The surface covered by this nanobody is made mostly of loops, bordered by helical residues and a little strand, and it mixes hydrophobic side chains with charges of both signs. It belongs to a TF-B3 domain-containing protein from carrot (Daucus carota subsp. sativus). All structures and all shifts in binding described here came from computation, not measurement.

Target: MDLSGVVVEKFIKILTIADMESDEMKLPGKIISKYGNLIPNTFLLKFLNGYEVPVMHNEENGTISGLSTVYADLDLKVGEMLVFEFDGSMHFNVYVIGTDRLEIEYPCVVHQFQKTRPRNGISLPLKYHTRFLV

Starting nanobody: QVQLVETGGGSVQAGDSLTLSCAASERIFRRLDMGWYRQVPGKEREPVAALSSRTGRTNYADSVEGRFTISRDNAKNTMYLRMSSLKPEDTAVYYCAAGAVIDFDGDVDYWGQGTQVTVSS

The predicted pose of the binder on its target:
């Protein structure tokens, strides 16, 4: 099996006001029907700048949750487009296209202090669960 | 539930300048592109100027480019339209708008109530 031939499924979401006031997003029915059993209950959204955030998959509802953190951390705007890529792994690659139809310049996410290991007992409130910033 | 408030309209002579203001809630100001539209009675609203909330890029209608300047004050959540070299044809009700406005081709999510600008010959 040549991994270079892995099929990457893509879908988009253009952000509305309602979307940005919600923590949840519905996955497209074709993604659920094809890959629902392969999507773990918790997985990562990965962005080009190295920002990663865990999200929860609700298989019963066909939704993911944890998106309010993404909207805040990347300072996302209404009308911007999220492009999701799924390659069958434990994460989705995500890209953000601005309202000018160009990929945004990703901000530096403020959570650099969260690089310490989770098992170290860091007691800071974790509004954002990021691993790294670029 | 007033989300956008225009001020600064009035009557002026051709060649004069006038600055319009649009105060917005922080939620709107941070999240949406904003712009100005105008309407002459009996005609459709038309775009005048827009400003990207992400990049600060501006866009202007051909009829006002070089004469009007859109700007913002992030500390006050306020957008401005400085109108100079005003002409009688600029007479209209001016509306503050927020939404997919940067390229003049998307939906407006919020409108202000409008402010009258009248330019006499």
């Amino acid at each position: 099996m040549d991994l270079s031939g892995v099929v990457v499924e893509k879908f988009i979401k253009i952000l509305t006001i309602a979307d940005m006031e919600s923590d949840e997003m519905k996955l497209p029915g074709k993604i659920i029907s094809k890959y629902g059993n392969l999507i773990p209950n918790t997985f990562l959204l990965k962005f080009l700048n190295g920002y990663e955030v865990p999200v929860m998959h609700n298989e019963e509802n066909g939704t993911i949750s944890g998106l309010s953190t993404v909207y805040a951390d990347l300072d996302l705007k209404v009308g911007e487009m999220l492009v999701f890529e799924f390659d069958g792994s434990m994460h989705f690659n995500v890209y953000v296209i601005g309202t000018d139809r160009l990929e945004i310049e990703y901000p530096c996410v403020v959570h650099q202090f969260q690089k310490t290991r989770p098992r170290n007992g860091i007691s800071l409130p974790l509004k954002y669960h990021t691993r790294f910033l670029v | 539930q007033v989300q956008l408030v225009e001020t600064g309209g009035g009557s002026v002579q051709a060649g004069d300048s006038l600055t319009l203001s649009c105060a917005a809630s922080e939620r709107i100001f941070r999240r949406l592109d904003m712009g100005w539209y105008r309407q002459v009675p009996g005609k459709e609203r038309e775009p005048v100027a827009a400003l990207s909330s992400r990049t600060g890029r501006t866009n202007y209608a051909d009829s006002v480019e070089g004469r009007f300047t859109i700007s913002r004050d992030n500390a006050k959540n306020t957008m401005y339209l400085r109108m100079s070299s005003l002409k009688p044809e600029d007479t209209a009700v001016y509306y503050c708008a927020a939404g997919a406005v940067i390229d003049f081709d998307g939906d407006v999510d919020y409108w202000g109530q409008g402010t009258q600008v009248t330019v006499s010959s």

Residues were numbered sequentially along each chain, not by an antibody scheme. In the starting model, the binder's CDR1 lay against the target's Met20, Glu21 and Asp75 to Val78. CDR2 reached Asp75, Lys77, Glu80 and Ile104, while CDR3 met Ile17, Thr99 and Arg101. Every change was made in the binder, and each candidate was compared with the best design so far, called the template.

The first candidate combined Leu32Val in CDR1, Ser53Glu in CDR2 and Asp105Glu in CDR3. On the target, Leu32 had rested on Val78, Ser53 had grazed Lys77, and Asp105 had formed a salt bridge with Arg101. Predicted affinity decreased. No reliable pose emerged, so the loss could not be traced to any one change.

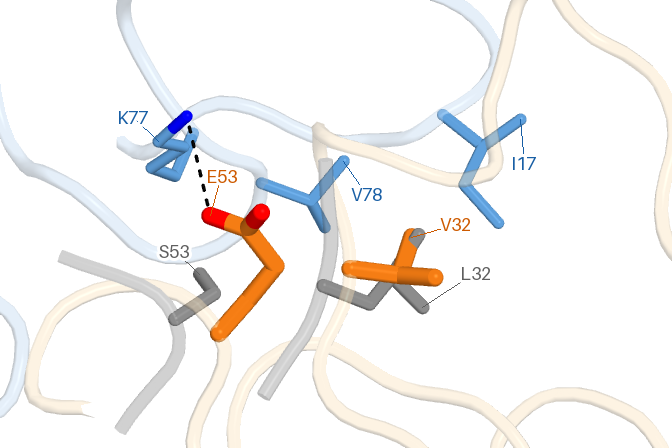
Leu32Val and Ser53Glu near the target's Ile17, Lys77 and Val78, with old side chains in gray, new ones in orange and target residues in blue. Here and below, any dashes link polar atoms that lie close in one sampled model; a bond that most other predictions lack is treated as absent in the text.

Ile102Lys replaced a CDR3 side chain that lay against the target's Thr99. The candidate was expected to be a weaker binder. Its placement was uncertain, but a positive charge near the target's Arg101 may have been a poor substitute for a hydrophobic contact.

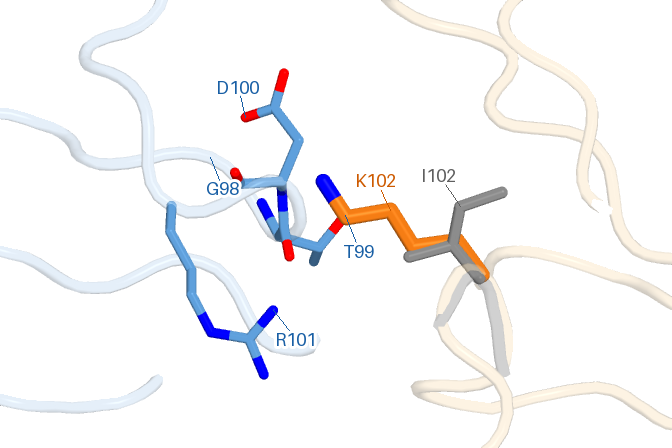
Ile102Lys, laid onto the template's pose, with the target's Gly98, Thr99, Asp100 and Arg101.

Arg27Val, Ser53Ile and Ile102Gln came together. Arg27, in CDR1, had formed a salt bridge with the target's Glu21, while Ser53 and Ile102 had touched its Lys77 and Thr99, respectively. The modelled interaction got much weaker, and the complex could not be placed with confidence. Valine cannot form a salt bridge, though the other changes may also have contributed.

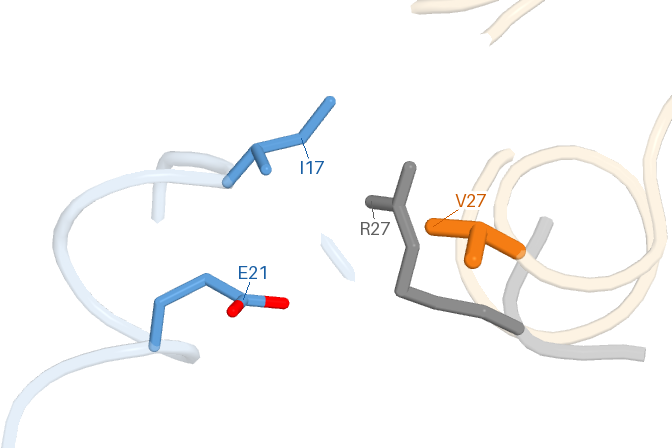
Arg27Val with the target's Ile17 and Glu21.

Ala100Pro altered a CDR3 residue with no consistent target contact. It was predicted to be harmless but no help, and the template stayed. Proline brushed the target's Val78, Gly79 and Thr99, while the binder's Arg31 lost its packing on Met20. These small shifts may have cancelled out.

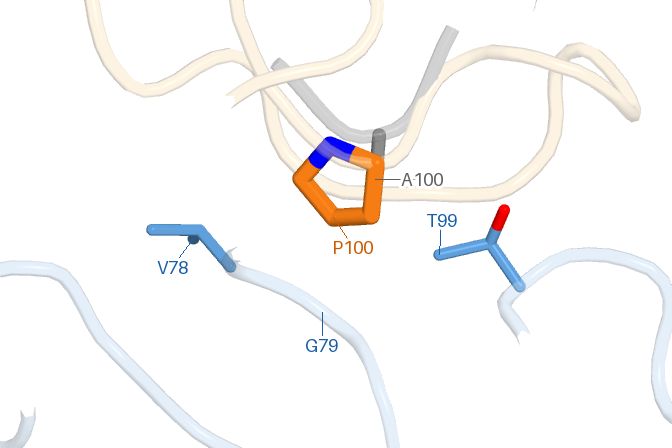
Ala100Pro with the target's Val78, Gly79 and Thr99.

Asp33Lys reversed the charge of a CDR1 residue that was hydrogen-bonded to the target's Thr99. Predicted affinity fell sharply. There was no dependable pose to inspect, but a long, positive side chain might have been repelled by the target's Lys77.

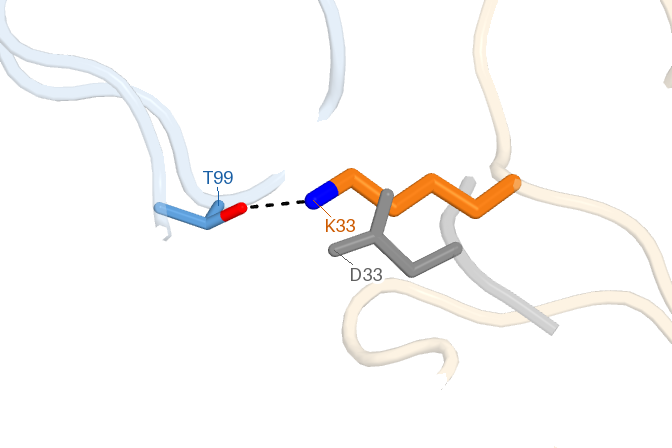
Asp33Lys with the target's Thr99.

The next candidate carried Arg31Tyr, Ile102Ser and Asp105Ser. Arg31, in CDR1, had packed against the target's Met20, hydrogen-bonded to the backbone of Leu76 and paired backbone to backbone with Val78. Ile102 and Asp105 had engaged the target's Thr99 and Arg101. The set was predicted to be very harmful. With CDR1 and CDR3 both altered and no trustworthy pose, the cause remained open.

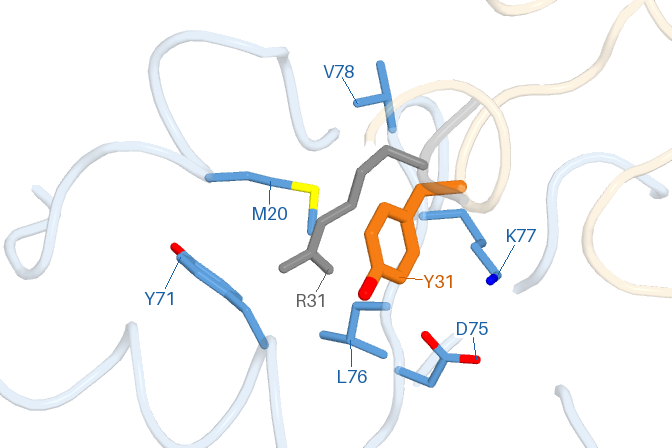
Arg31Tyr, laid onto the template's pose, with the target's Met20, Tyr71 and Asp75 to Val78.

Leu32Phe put an aromatic ring where leucine had touched only the target's Val78. The modelled interaction got stronger, and this candidate became the template. Phe32 reached both Val78 and Ile17, and the binder's Arg31 also gained packing on Ile17 as its Tyr110 lost it. The larger ring probably covered this hydrophobic patch more fully.

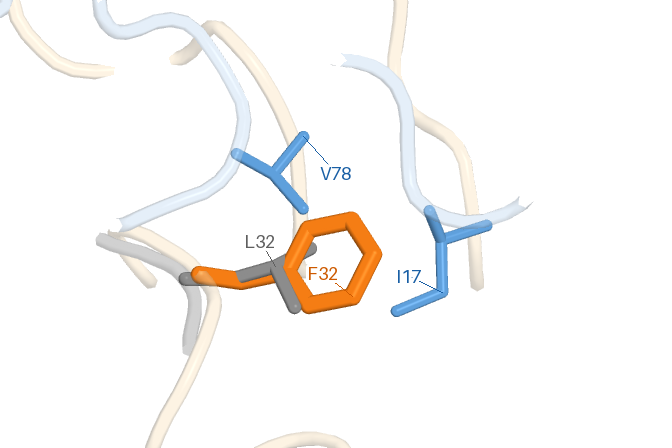
Leu32Phe with the target's Ile17 and Val78.

Arg27Lys, Phe32Leu and Ser53Thr were then applied together. The old residues had, in that order, paired with the target's Glu21, covered Ile17 and Val78, and lightly touched Lys77. The result was expected to be a much weaker binder. Lys27 kept the salt bridge and Thr53 packed against Lys77, but Leu32 no longer reached Ile17. The binder's Arg31 also lost Ile17 and its bond to Leu76, although Asp109 and Tyr110 of CDR3 picked up Ile17. Giving up the ring likely explained part of the loss.

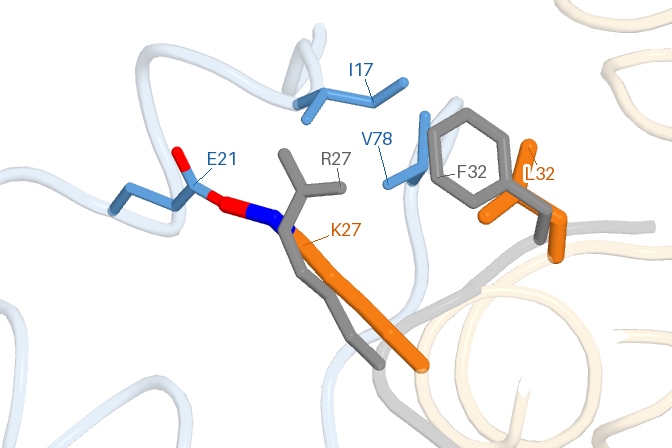
Phe32Leu and Arg27Lys with the target's Ile17, Glu21 and Val78.

Another candidate joined Arg30His and Phe32Trp in CDR1 with Asp103Asn in CDR3. Arg30 had a backbone hydrogen bond to the target's Lys77, Phe32 sat on Ile17 and Val78, and Asp103 formed a salt bridge with Arg101. Predicted affinity went down. His30 and Trp32 preserved their predecessors' contacts, while Asn103 traded the salt bridge for packing on Arg101 and a hydrogen bond to the Thr99 backbone. The binder's Arg31 and Arg54 lost packing on Ile17 and Glu80, respectively. Either the missing charge or the bulkier ring could have been responsible.

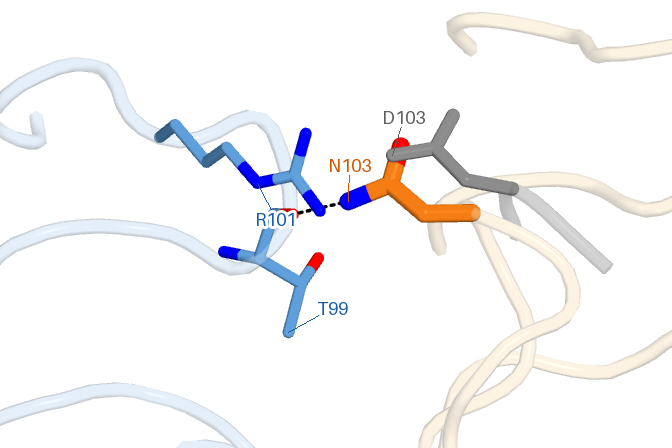
Asp103Asn with the target's Thr99 and Arg101.

Arg31Leu was combined with Val101Ser and Asp105Ser in CDR3. Arg31 had touched the target's Ile17, Met20, Leu76 and Val78, whereas neither CDR3 residue held a lasting contact in this template. The combination was predicted to be helpful, and all of it was carried forward. Leu31 packed against Met20 and Val78 and kept the backbone pairing with Val78, while the serines made only glancing contacts. The binder's Ser53 gained a hydrogen bond to the target's Lys77, its Arg57 gained a salt bridge with Glu105, and its Asp33 shifted from Thr99 to Lys77. Leucine plausibly suited its nonpolar neighbours, but its share of the gain was not isolated.

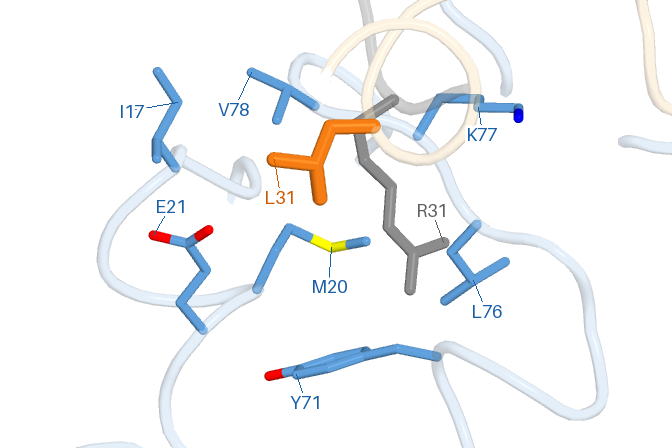
Arg31Leu with the target's Ile17, Met20, Glu21, Tyr71 and Leu76 to Val78.

Phe32Gln, Ser105Glu and Tyr110Phe followed. Phe32 had covered the target's Ile17 and Val78, Ser105 had skimmed Thr99 and Arg101, and Tyr110 in CDR3 had leaned on Ile17. Predicted affinity dropped steeply, and no convincing pose was found. A polar glutamine on the hydrophobic patch was a likely cause, though not the only possible one.

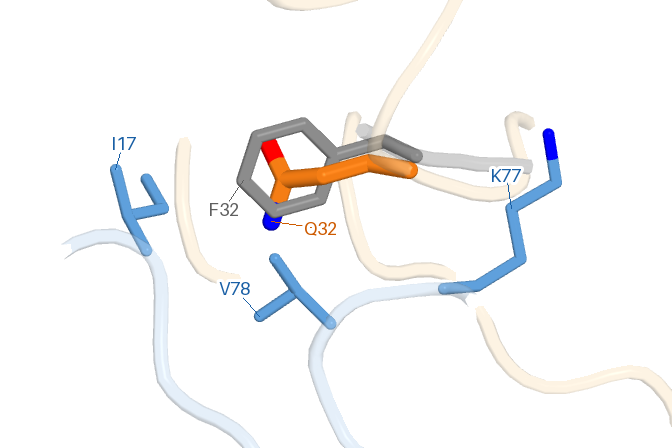
Phe32Gln with the target's Ile17, Lys77 and Val78.

Ser53Thr, now on its own, added a methyl group to a residue hydrogen-bonded to the target's Lys77. Predicted affinity was essentially unchanged, and serine was retained. Thr53 bonded to both Asp75 and Lys77, suggesting that either small hydroxyl side chain could serve here.

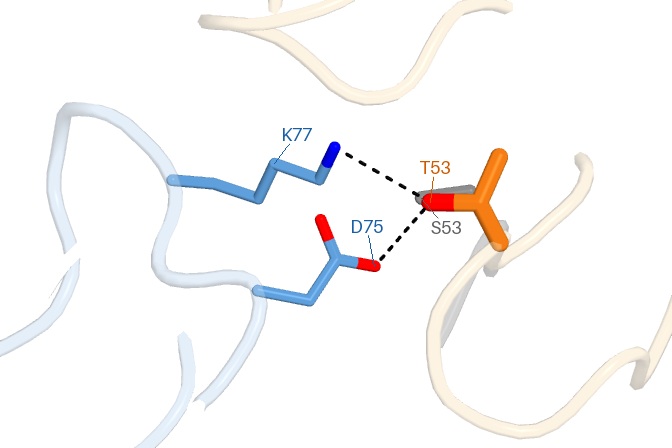
Ser53Thr with the target's Asp75 and Lys77.

Arg54Asn shortened a CDR2 residue that had hydrogen-bonded to the backbone of the target's Leu74 and Asp75, formed a salt bridge with Glu80 and packed against Ile104. The change was predicted to be strongly harmful. Asn54 still touched Asp75 and Ile104, but it lost Leu74 and offered Glu80 only a neutral hydrogen bond. The binder's Arg57 also switched from the target's Glu105 to Asp100. Arginine's reach and charge both appeared to matter.

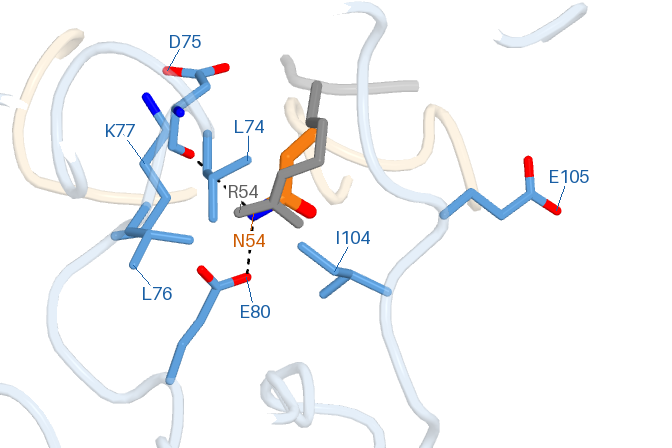
Arg54Asn with the target's Leu74 to Lys77, Glu80, Ile104 and Glu105.

Asp109Leu replaced a CDR3 acid that had only slight contact with the target's Val78. This candidate was expected to be a stronger binder and became the template. Leu109 touched Val78 just as lightly, while the binder's Phe29 gained a backbone hydrogen bond to Lys77. Direct contacts did not explain the gain, though removing a charge beside a hydrophobic patch may have helped.

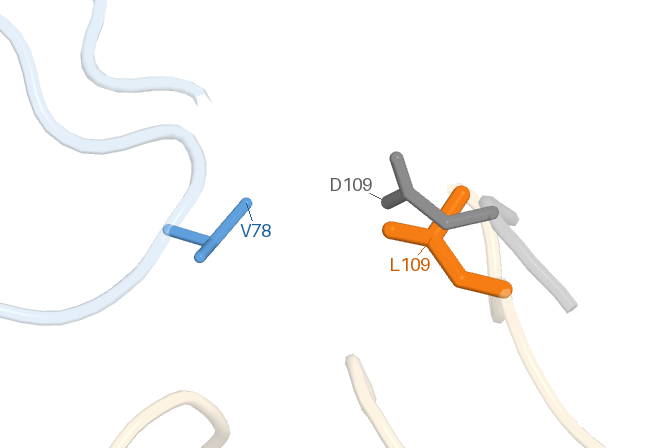
Asp109Leu with the target's Val78.

Ser53Arg introduced a long, positive side chain where serine, in this template, hydrogen-bonded to the target's Asp75 and Lys77. The modelled interaction weakened greatly. Arg53 made a salt bridge with Asp75 but pressed against the like-charged Lys77. In CDR1, Phe29 lost its bond to Lys77 and Leu31 its packing on Val78. Repulsion and crowding probably outweighed the new pairing, as well as a regained salt bridge between the binder's Asp103 and the target's Arg101.

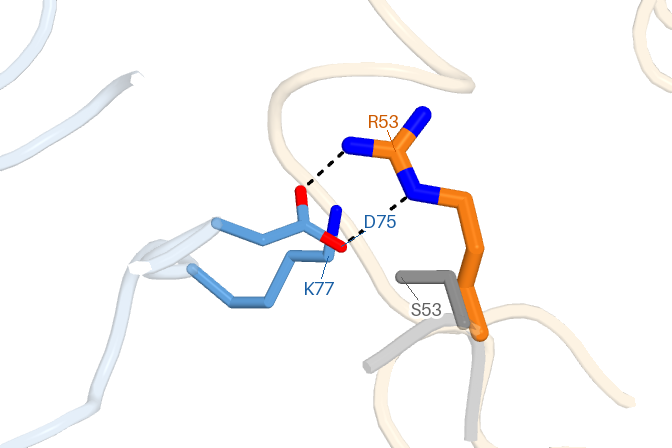
Ser53Arg with the target's Asp75 and Lys77.

Arg27His altered the CDR1 residue that formed the salt bridge with the target's Glu21. A large decrease in affinity was predicted. His27 still packed against Glu21 and hydrogen-bonded to it, but the binder's Leu31 lost packing on Val78 and its Thr55 lost the target's Glu105. Histidine, shorter and mostly uncharged, probably anchored the loop less well.

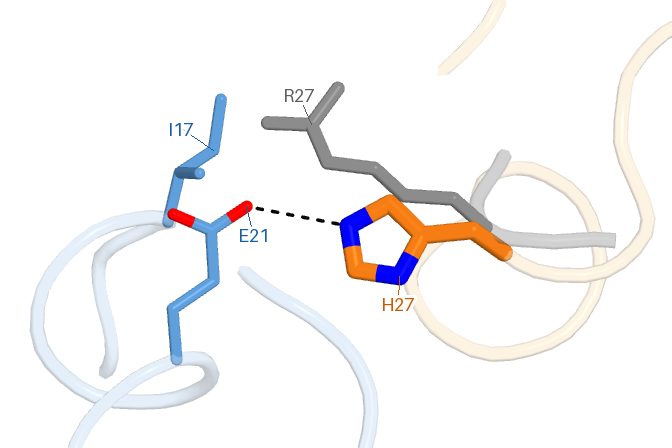
Arg27His with the target's Ile17 and Glu21.

Leu31Val trimmed the residue that packed against the target's Met20 and Val78 and paired with the Val78 backbone. The candidate was expected to be a far weaker binder. Val31 kept those contacts, yet the binder's Phe29 and Asp33 lost theirs with Lys77, and Ser53 lost its bond to Asp75. The shorter, beta-branched side chain may have shifted how CDR1 sat on the target.

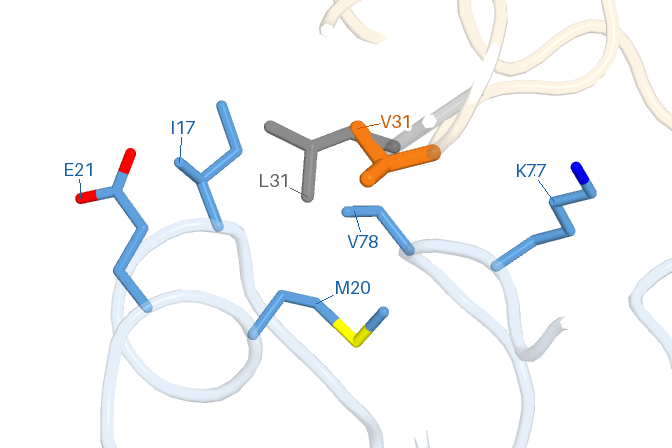
Leu31Val with the target's Ile17, Met20, Glu21, Lys77 and Val78.

The best design overall carried Arg31Leu, Leu32Phe, Val101Ser, Asp105Ser and Asp109Leu. It was predicted to be a much stronger binder than the starting nanobody, and its interface was modelled with confidence.

Final nanobody: QVQLVETGGGSVQAGDSLTLSCAASERIFRLFDMGWYRQVPGKEREPVAALSSRTGRTNYADSVEGRFTISRDNAKNTMYLRMSSLKPEDTAVYYCAAGASIDFSGDVLYWGQGTQVTVSS

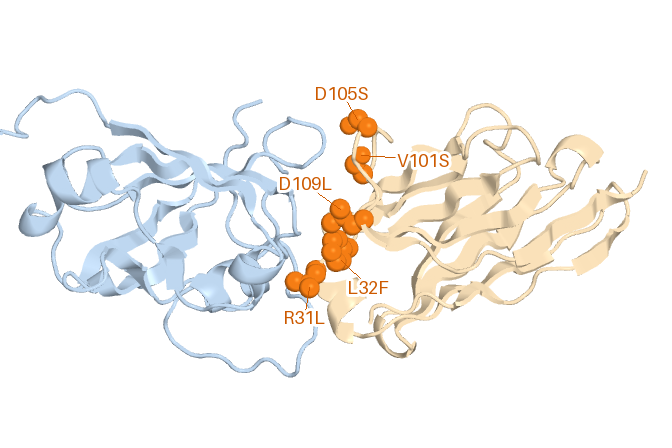
The whole final complex, with the target in pale blue, the binder in pale orange and the side chains that differ from the start as orange spheres.

For this target, the predictions favored a hydrophobic centre flanked by long, positive side chains. At the centre, they preferred the binder's Phe32 over the target's Ile17 and Val78, and Leu31 against Met20 and Val78, with CDR1 backbone bonds to Lys77 and Val78. On the flanks, they favored Arg27 facing Glu21 and Arg54 reaching Glu80 and the Leu74 and Asp75 backbone, with Arg57 also pairing with the target's Glu105. Binder position 53 suited a small hydroxyl side chain between Asp75 and Lys77. In CDR3, leucine was preferred to aspartate at 109, while the value of the serines at 101 and 105 was not established separately.

The predictions argued against lysine at binder positions 33 and 102, arginine at 53, valine at 31, histidine at 27 and asparagine at 54. They also discouraged smaller or polar residues at 32, although that evidence came partly from combined changes. Keeping a contact was often not enough, since a similar side chain could touch the same target residues while the modelled interface loosened around it.